Scientist: The target is a bacterial YgiT-type zinc finger domain-containing protein.

Target sequence: MTCFICKGNLEQSTTTYMTDYNGCYIIIKNVPCTKCTQCGEEYLNGVTLEKIEKILGKFKSILTEIAIVDFDKAA

Starting nanobody, numbered sequentially along the chain: ELQLVESGGGLVQAGGSLTVSCAASGRSISIFIMAWSRQAPGKERELVAGIDTGVSTYYADTVKGRFTISRDNAKNTLYLQMNSLKPEDTAMYYCAARFRVPLDPGIWIEYWGQGTQVTVSG

The two are predicted to dock like this:
């Protein structure tokens, strides 16, 4: 597989995903991705996004402004 | 959740034409950068054509002038019209959808279909 942006090589990696959800900044660490070794762009697949969405759903009833969670532990 | 299903592949004579389609479900494709990629046996998957959320298109040099990418957001479908087909165009053709994560500008979400086989005989 080659990078969509620059045609460089992709390798398996992890990334930190940040989003604004339900009035809260949610930071999810160790999210699986593929990363371009040439330009640094990172790619998450649909299965990974589904798990992120499940993790985010747990914050509907939490009263905090910032949460930091691990992708594998927060299911 | 976005699902992509390609169709329209088949066997075609060199010099012929074929349209492949990618039907999307679960989400509207309107926010996605859409693309066709192909993979011939023993080769790496290569980008063939792309279309952004507006009107901008991209074509690989090997297909420029022969292939046309288009999208129909109302039908939630991506198309690739392939004309003047050559044996070298024989490959599995994959639909891809990508969007950039809003707060993480270096991160993309990427969805792939299962592919549709196009075989061009001489």
């Amino acid at each position: 597989m080659t990078c969509f942006i620059c045609k460089g090589n992709l390798e398996q990696s992890t990334t930190t995903y940040m989003t604004d959800y339900n009035g809260c900044y949610i930071i999810i660490k160790n999210v699986p991705c593929t990363k371009c070794t040439q330009c640094g762009e990172e790619y998450l697949n649909g299965v990974t996004l589904e798990k992120i969405e499940k993790i985010l759903g747990k914050f509907k009833s939490i009263l905090t402004e910032i949460a930091i969670v691990d992708f594998d532990k927060a299911a | 959740e976005l699902q992509l299903v390609e169709s329209g592949g088949g066997l075609v004579q060199a010099g012929g034409s074929l349209t492949v389609s990618c039907a999307a479900s679960g989400r509207s494709i309107s926010i996605f950068i859409m693309a066709w990629s192909r993979q011939a046996p023993g080769k790496e998957r290569e980008l063939v054509a792309g279309i952004d959320t507006g009107v901008s298109t991209y074509y690989a040099d090997t297909v420029k002038g022969r292939f046309t990418i288009s999208r129909d957001n109302a039908k939630n479908t991506l198309y690739l019209q392939m004309n003047s087909l050559k044996p070298e165009d024989t490959a599995m053709y994959y639909c891809a959808a990508r969007f950039r994560v809003p707060l993480d500008p270096g991160i993309w979400i990427e969805y792939w279909g299962q592919g549709t086989q196009v075989t061009v005989s001489g």

All structures and binding effects here are predictions, with no binder made or measured. What does Leu103His + Trp108Val do to the nanobody?

Colleague: Predicted binding is greatly reduced. Both residues lie in the CDR3 loop. Leu103 rests against target Thr19 and Asp20, while Trp108 packs against target Ile5, Glu41 and Tyr43, hydrogen-bonds to Glu41, and pairs its backbone with Glu42 and Leu44. The mutant cannot be placed reliably. Losing the large ring is a plausible cause, though either mutation could contribute.

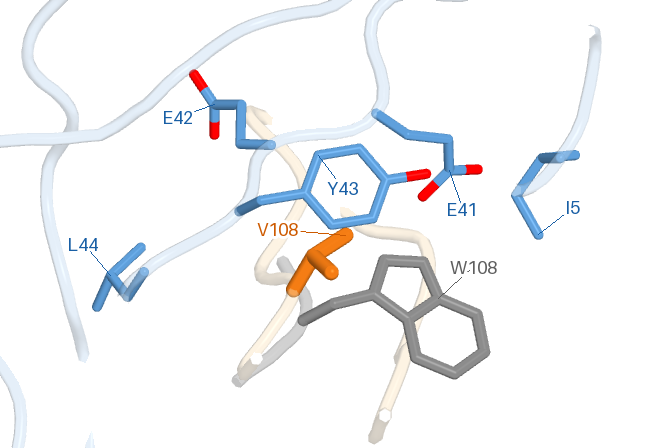
Trp108Val overlaid on the parent's pose, with the old side chain gray, the new one orange, and target Ile5, Glu41, Glu42, Tyr43 and Leu44 blue. In every panel, a dashed line is a polar contact in that particular model; the text goes by what most predictions agree on, which may be fewer bonds.

Scientist: What about Ile109Leu + Tyr111Ile?

Colleague: The modelled interaction gets much weaker. In the parent's CDR3, Ile109 meets target Leu44 and Leu49, and Tyr111 lies against the target's helical Gly46. No dependable pose emerges for the mutant, which suggests that hydrophobic character alone is not enough here.

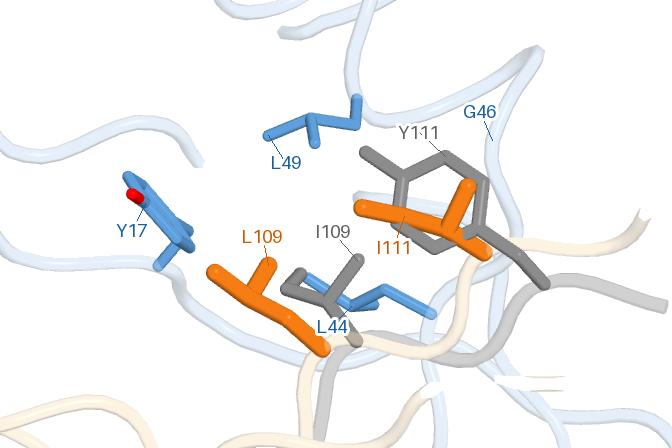
Ile109Leu + Tyr111Ile with target Tyr17, Leu44, Gly46 and Leu49.

Scientist: And Pro105Arg + Tyr111His?

Colleague: That is a far poorer predicted binder, with no trustworthy placement. Pro105 only grazes target Glu41, but proline restricts the backbone and may help shape CDR3. Its loss cannot be separated from shrinking the ring that covers target Gly46.

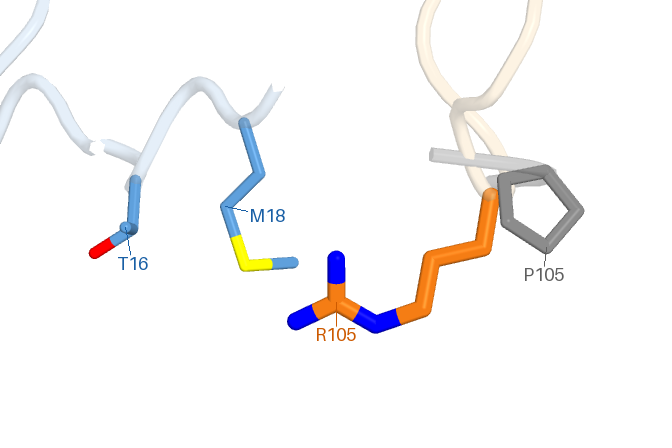
Pro105Arg with target Thr16 and Met18.

Scientist: How does Ile107Leu + Ile109Asp fare?

Colleague: It is predicted to impair binding severely. Both CDR3 isoleucines touch target Leu44, with Ile107 also reaching target Thr15 and Ile109 target Leu49. The new contacts are uncertain, but burying a charged aspartate against leucines would probably be costly.

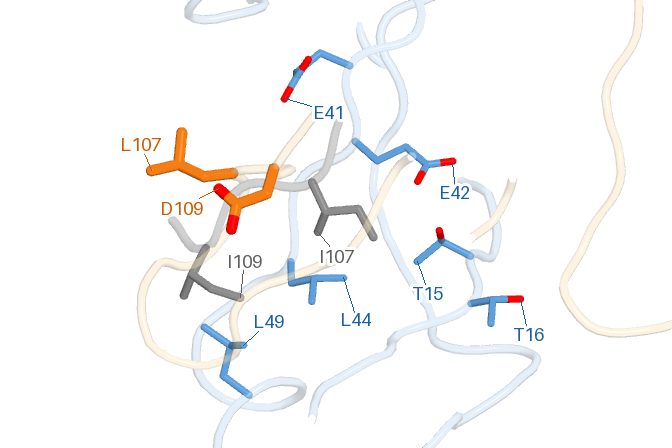
Ile107Leu + Ile109Asp with target Thr15, Thr16, Glu41, Glu42, Leu44 and Leu49.

Scientist: What happens with Arg98Tyr + Arg100Leu?

Colleague: Predicted binding is reduced. Early in CDR3, Arg98 leans on target Phe4, and Arg100 forms a salt bridge with target Glu41. Leucine cannot keep that charge pair, which may matter, although the mutant's pose is too uncertain to tell.

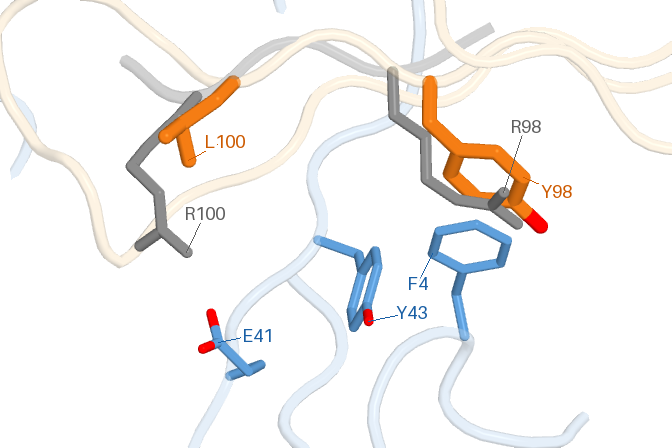
Arg98Tyr + Arg100Leu with target Phe4, Glu41 and Tyr43.

Scientist: And Arg98Lys + Val101Leu?

Colleague: This pair is also predicted to diminish binding. Lysine preserves the charge at the position facing target Phe4, and leucine enlarges the side chain that meets target Tyr17. Without a reliable pose, the contacts do not explain the decline.

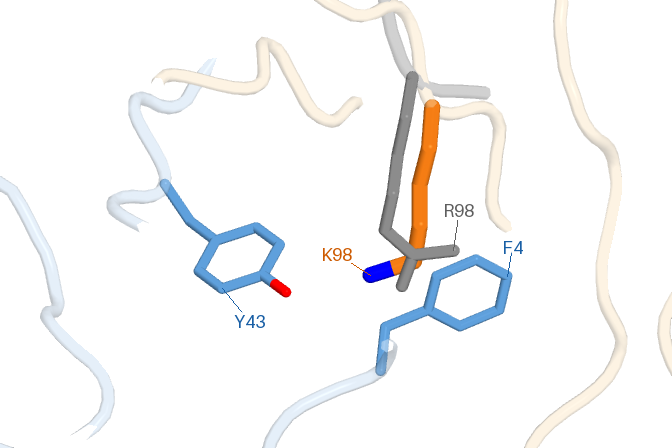
Arg98Lys with target Phe4 and Tyr43.

Scientist: What does Arg98Met + Glu110Ser give?

Colleague: A poorer predicted binder, so the starting nanobody remains the parent sequence. Glu110, late in CDR3, lies against target Tyr43 and makes a backbone hydrogen bond with target Leu44. Serine may be too short for that packing, but the mutant's placement is unclear, and methionine near target Phe4 could also be responsible.

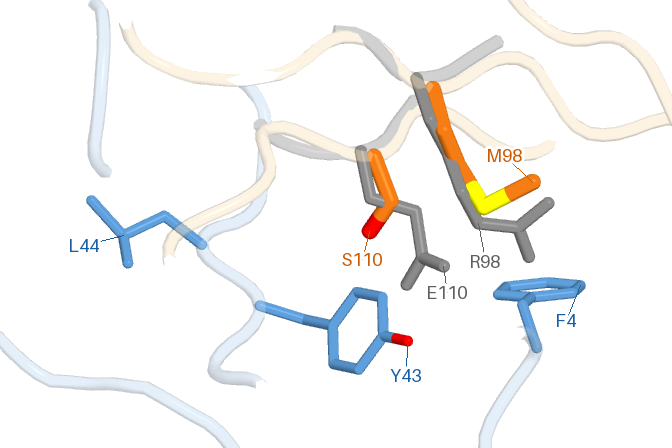
Arg98Met + Glu110Ser with target Phe4, Tyr43 and Leu44.

Scientist: How about Arg98Ile + Asp104Asn?

Colleague: Predicted binding is improved, and this becomes the parent sequence. Ile98 keeps the contact with target Phe4. Asn104, in mid-CDR3, retains the hydrogen bond to the backbone of target Met18, though not the packing against it. Elsewhere, Ala35 replaces Ile33 as the CDR1 contact with Phe4. Framework Glu44 gains a hydrogen bond to the backbone of target Met1, framework Leu47 reaches target Thr2, and CDR2 Tyr58 loses its hydrogen bond to target Lys7. A compact hydrophobic residue may suit the Phe4 ring better than arginine does, but neither mutation can take the credit alone.

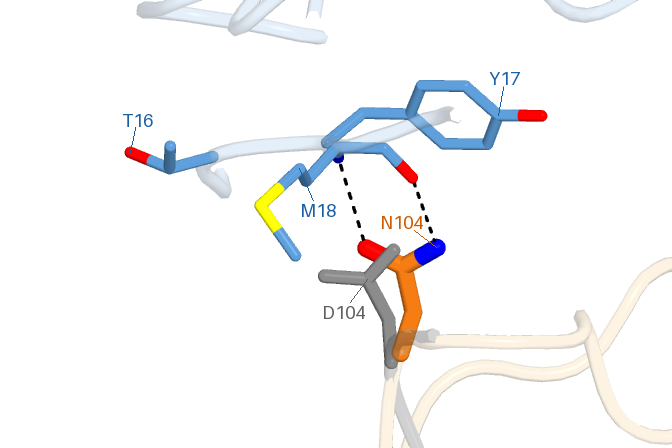
Asp104Asn with target Thr16, Tyr17 and Met18.

Scientist: What does Val101Asp + Leu103Gly do on that background?

Colleague: The modelled interaction gets stronger, and both mutations are carried forward. Asp101 still lies against target Tyr17 and adds a hydrogen bond to it, which valine's side chain cannot make. Gly103 gives up leucine's contact with target Thr19 and only brushes Met18, and the nanobody's Glu44 loses its bond to target Met1. The new bond to Tyr17 may outweigh those losses, or glycine may let the loop settle more easily.

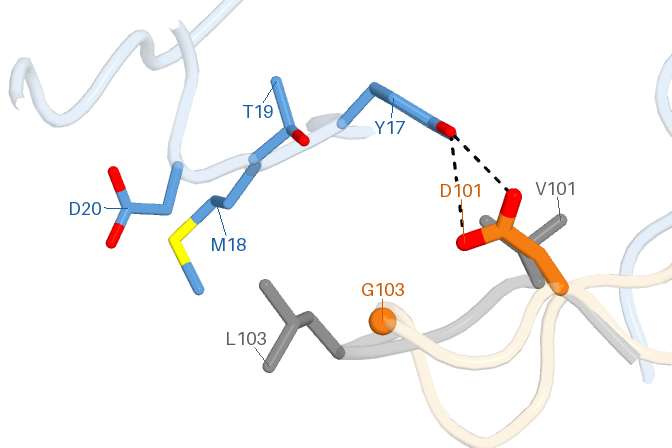
Val101Asp + Leu103Gly with target Tyr17, Met18, Thr19 and Asp20.

Scientist: And Asn104Val + Trp108Ile?

Colleague: Predicted binding falls sharply, and no convincing pose remains. The parent's Asn104 touches target Tyr17 and hydrogen-bonds to the Met18 backbone, whereas valine has no polar side-chain group. Isoleucine likewise lacks tryptophan's broad ring and its donor for target Glu41. Either loss could be damaging.

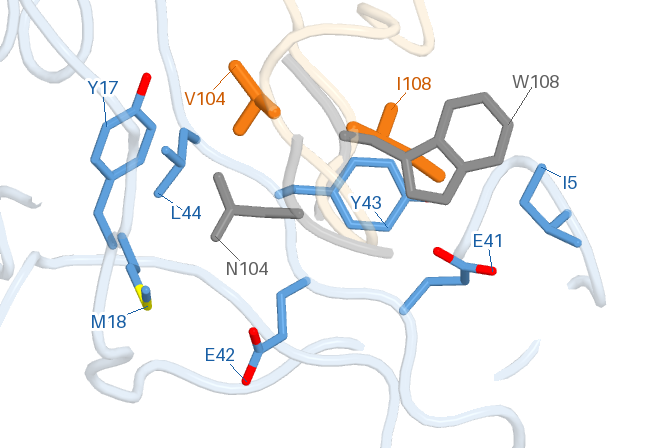
Asn104Val + Trp108Ile with target Ile5, Tyr17, Met18, Glu41 and Tyr43 among the residues drawn.

Scientist: What is the effect of Gly103Ile + Glu110Leu?

Colleague: Predicted binding is essentially unchanged, so the parent sequence stays. Ile103 adds packing against target Met18 and Thr19, and the nanobody's Asn104 now leans on Met18 too. Leu110 meets target Phe4 and Tyr43 and keeps the backbone bond to Leu44, but loses glutamate's contact with Asn45 and its backbone bond to Gly46. Gains and losses may cancel.

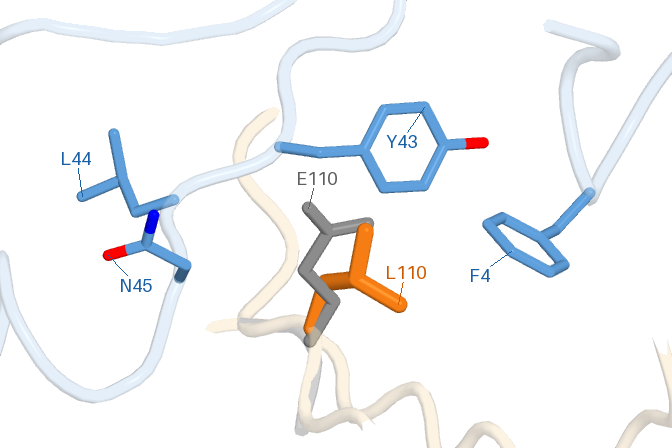
Glu110Leu with target Phe4, Tyr43, Leu44 and Asn45.

Scientist: How does Asp101Val + Trp108Leu compare?

Colleague: It is a much poorer predicted binder. Val101 still touches target Tyr17, and Leu108 retains tryptophan's packing partners and backbone bonds, but the hydrogen bonds to target Tyr17 and Glu41 disappear. The nanobody's Leu47 and Glu110 also lose touch with target Thr2 and Asn45, respectively, while Arg100 regains its salt bridge to Glu41. This suggests that touching the same residues is no substitute for the polar bonds or the ring's area.

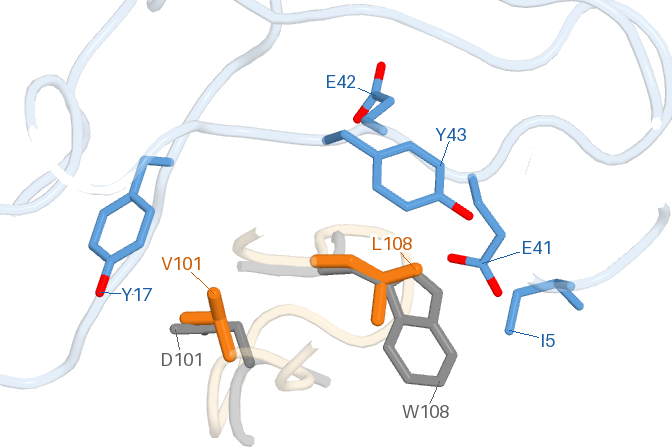
Asp101Val + Trp108Leu with target Ile5, Tyr17, Glu41, Glu42 and Tyr43.

Scientist: What about Asn104Trp + Glu110Met?

Colleague: The pair is predicted to diminish binding greatly. Trp104 spreads across target Tyr17, Leu44, Leu49 and Ile52 but lacks the bond to Met18. Met110 keeps both backbone bonds and trades target Asn45 for Met1, Phe4 and Tyr43. Although Arg100 and Ile107 gain contacts with target Glu41 and Glu42, Asp101 loses target Tyr17 entirely, and Gly106 loses its backbone bond to Glu42. The added bulk may push the loop out of its hydrogen-bonding arrangement.

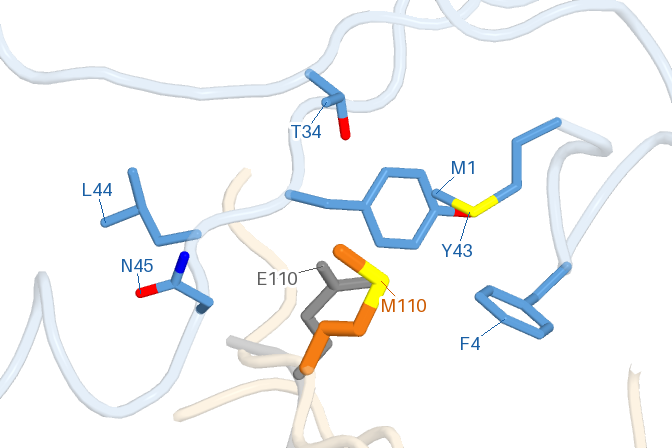
Glu110Met with target Met1, Phe4, Thr34, Tyr43, Leu44 and Asn45.

Scientist: And Ile109His?

Colleague: It is predicted to boost binding and joins the parent sequence. Isoleucine touches target Leu44 and Leu49, whereas histidine keeps only Leu49, which the nanobody's Tyr111 now reaches as well. The gain belongs to this one mutation. Perhaps its flat ring lets Tyr111 fit better against the target helix, though the contacts offer only a partial explanation.

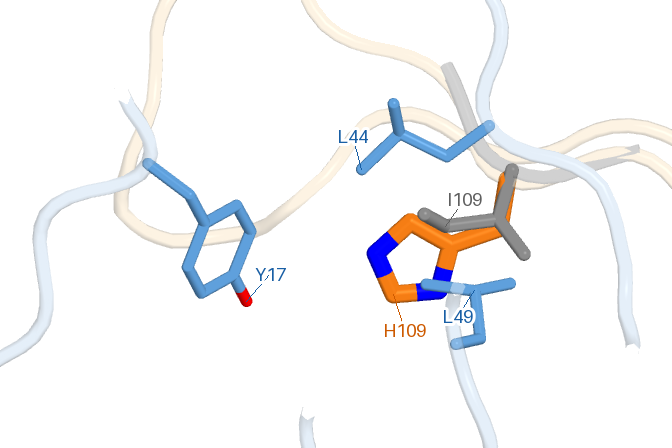
Ile109His with target Tyr17, Leu44 and Leu49.

Scientist: What does Asn104Gln do?

Colleague: The modelled interaction gets weaker. Glutamine preserves the contact with target Tyr17 and the bond to the Met18 backbone, and even adds one to the backbone of target Thr16. The contacts do not account for the result, but a longer, more flexible side chain may cost more to hold in place.

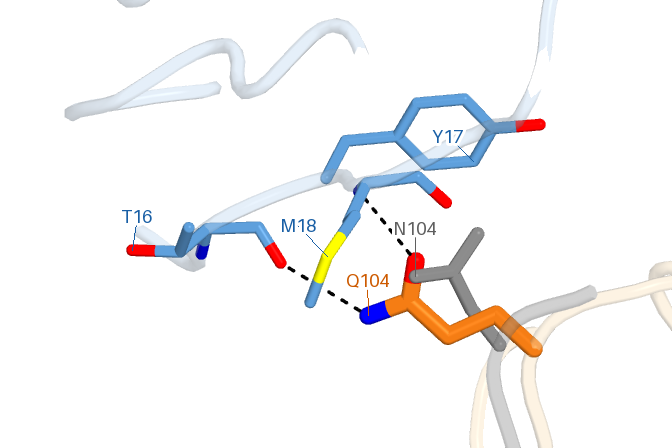
Asn104Gln with target Thr16, Tyr17 and Met18.

Scientist: How about Glu110Tyr?

Colleague: Predicted binding is strongly reduced. Tyr110 keeps target Tyr43 and the backbone bond to Leu44, but loses Asn45 and the bond to Gly46. Leucine has those same losses in a mutant that holds level, so they may not be the whole cause. Tyrosine also reaches target Met1 while framework Arg45 loses it, suggesting that the ring crowds this corner.

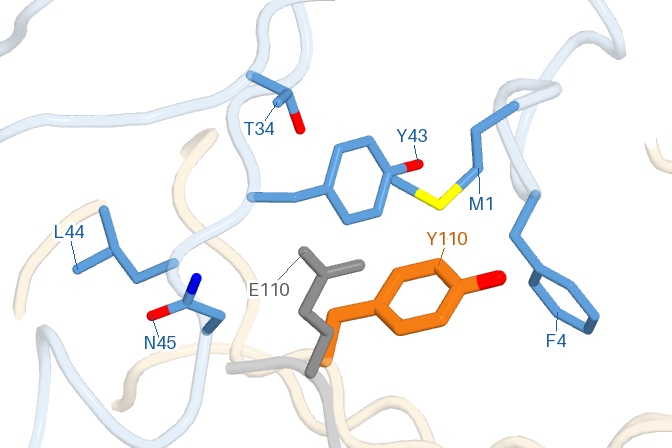
Glu110Tyr with target Met1, Phe4, Thr34, Tyr43, Leu44 and Asn45.

Scientist: Which sequence ranks highest overall?

Colleague: The mutant with Arg98Ile + Val101Asp + Leu103Gly + Asp104Asn + Ile109His, a far better predicted binder than the start.

Its sequence is: ELQLVESGGGLVQAGGSLTVSCAASGRSISIFIMAWSRQAPGKERELVAGIDTGVSTYYADTVKGRFTISRDNAKNTLYLQMNSLKPEDTAMYYCAAIFRDPGNPGIWHEYWGQGTQVTVSG

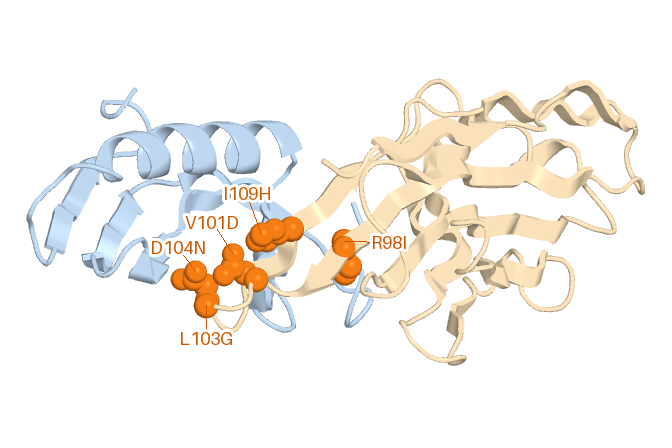
The whole final complex, with the target pale blue, the binder pale orange, and side chains that differ from the start as orange spheres.

Scientist: What does this target want from a binder?

Colleague: The predictions favor a CDR3 that runs along the target's strand, with the backbones of Gly106, Trp108 and Glu110 bonding to target Glu42, Leu44 and Gly46. Tryptophan at 108 supplies both broad packing and a hydrogen bond to target Glu41. Every mutant replacing it fares far worse, although each carries a second mutation.

They also favor hydrophobic cover for target Phe4, from Ile98 together with Ala35, Leu47, Ala96 and Trp112. Beside target Tyr17 and Met18, they prefer short, hydrogen-bonding side chains, Asp101 and Asn104, while position 103 appears to need no bulk. Ile107 covers target Leu44, and the rings of His109 and Tyr111 suit target Leu49.

The clearest things to avoid are glutamine at 104 and tyrosine at 110. Paired mutations also argue against aliphatic residues at 108, aspartate at 109, hydrophobic residues at 104 and replacing Tyr111. Extra contacts alone do not reliably improve predicted binding, especially when they displace the loop's hydrogen bonds.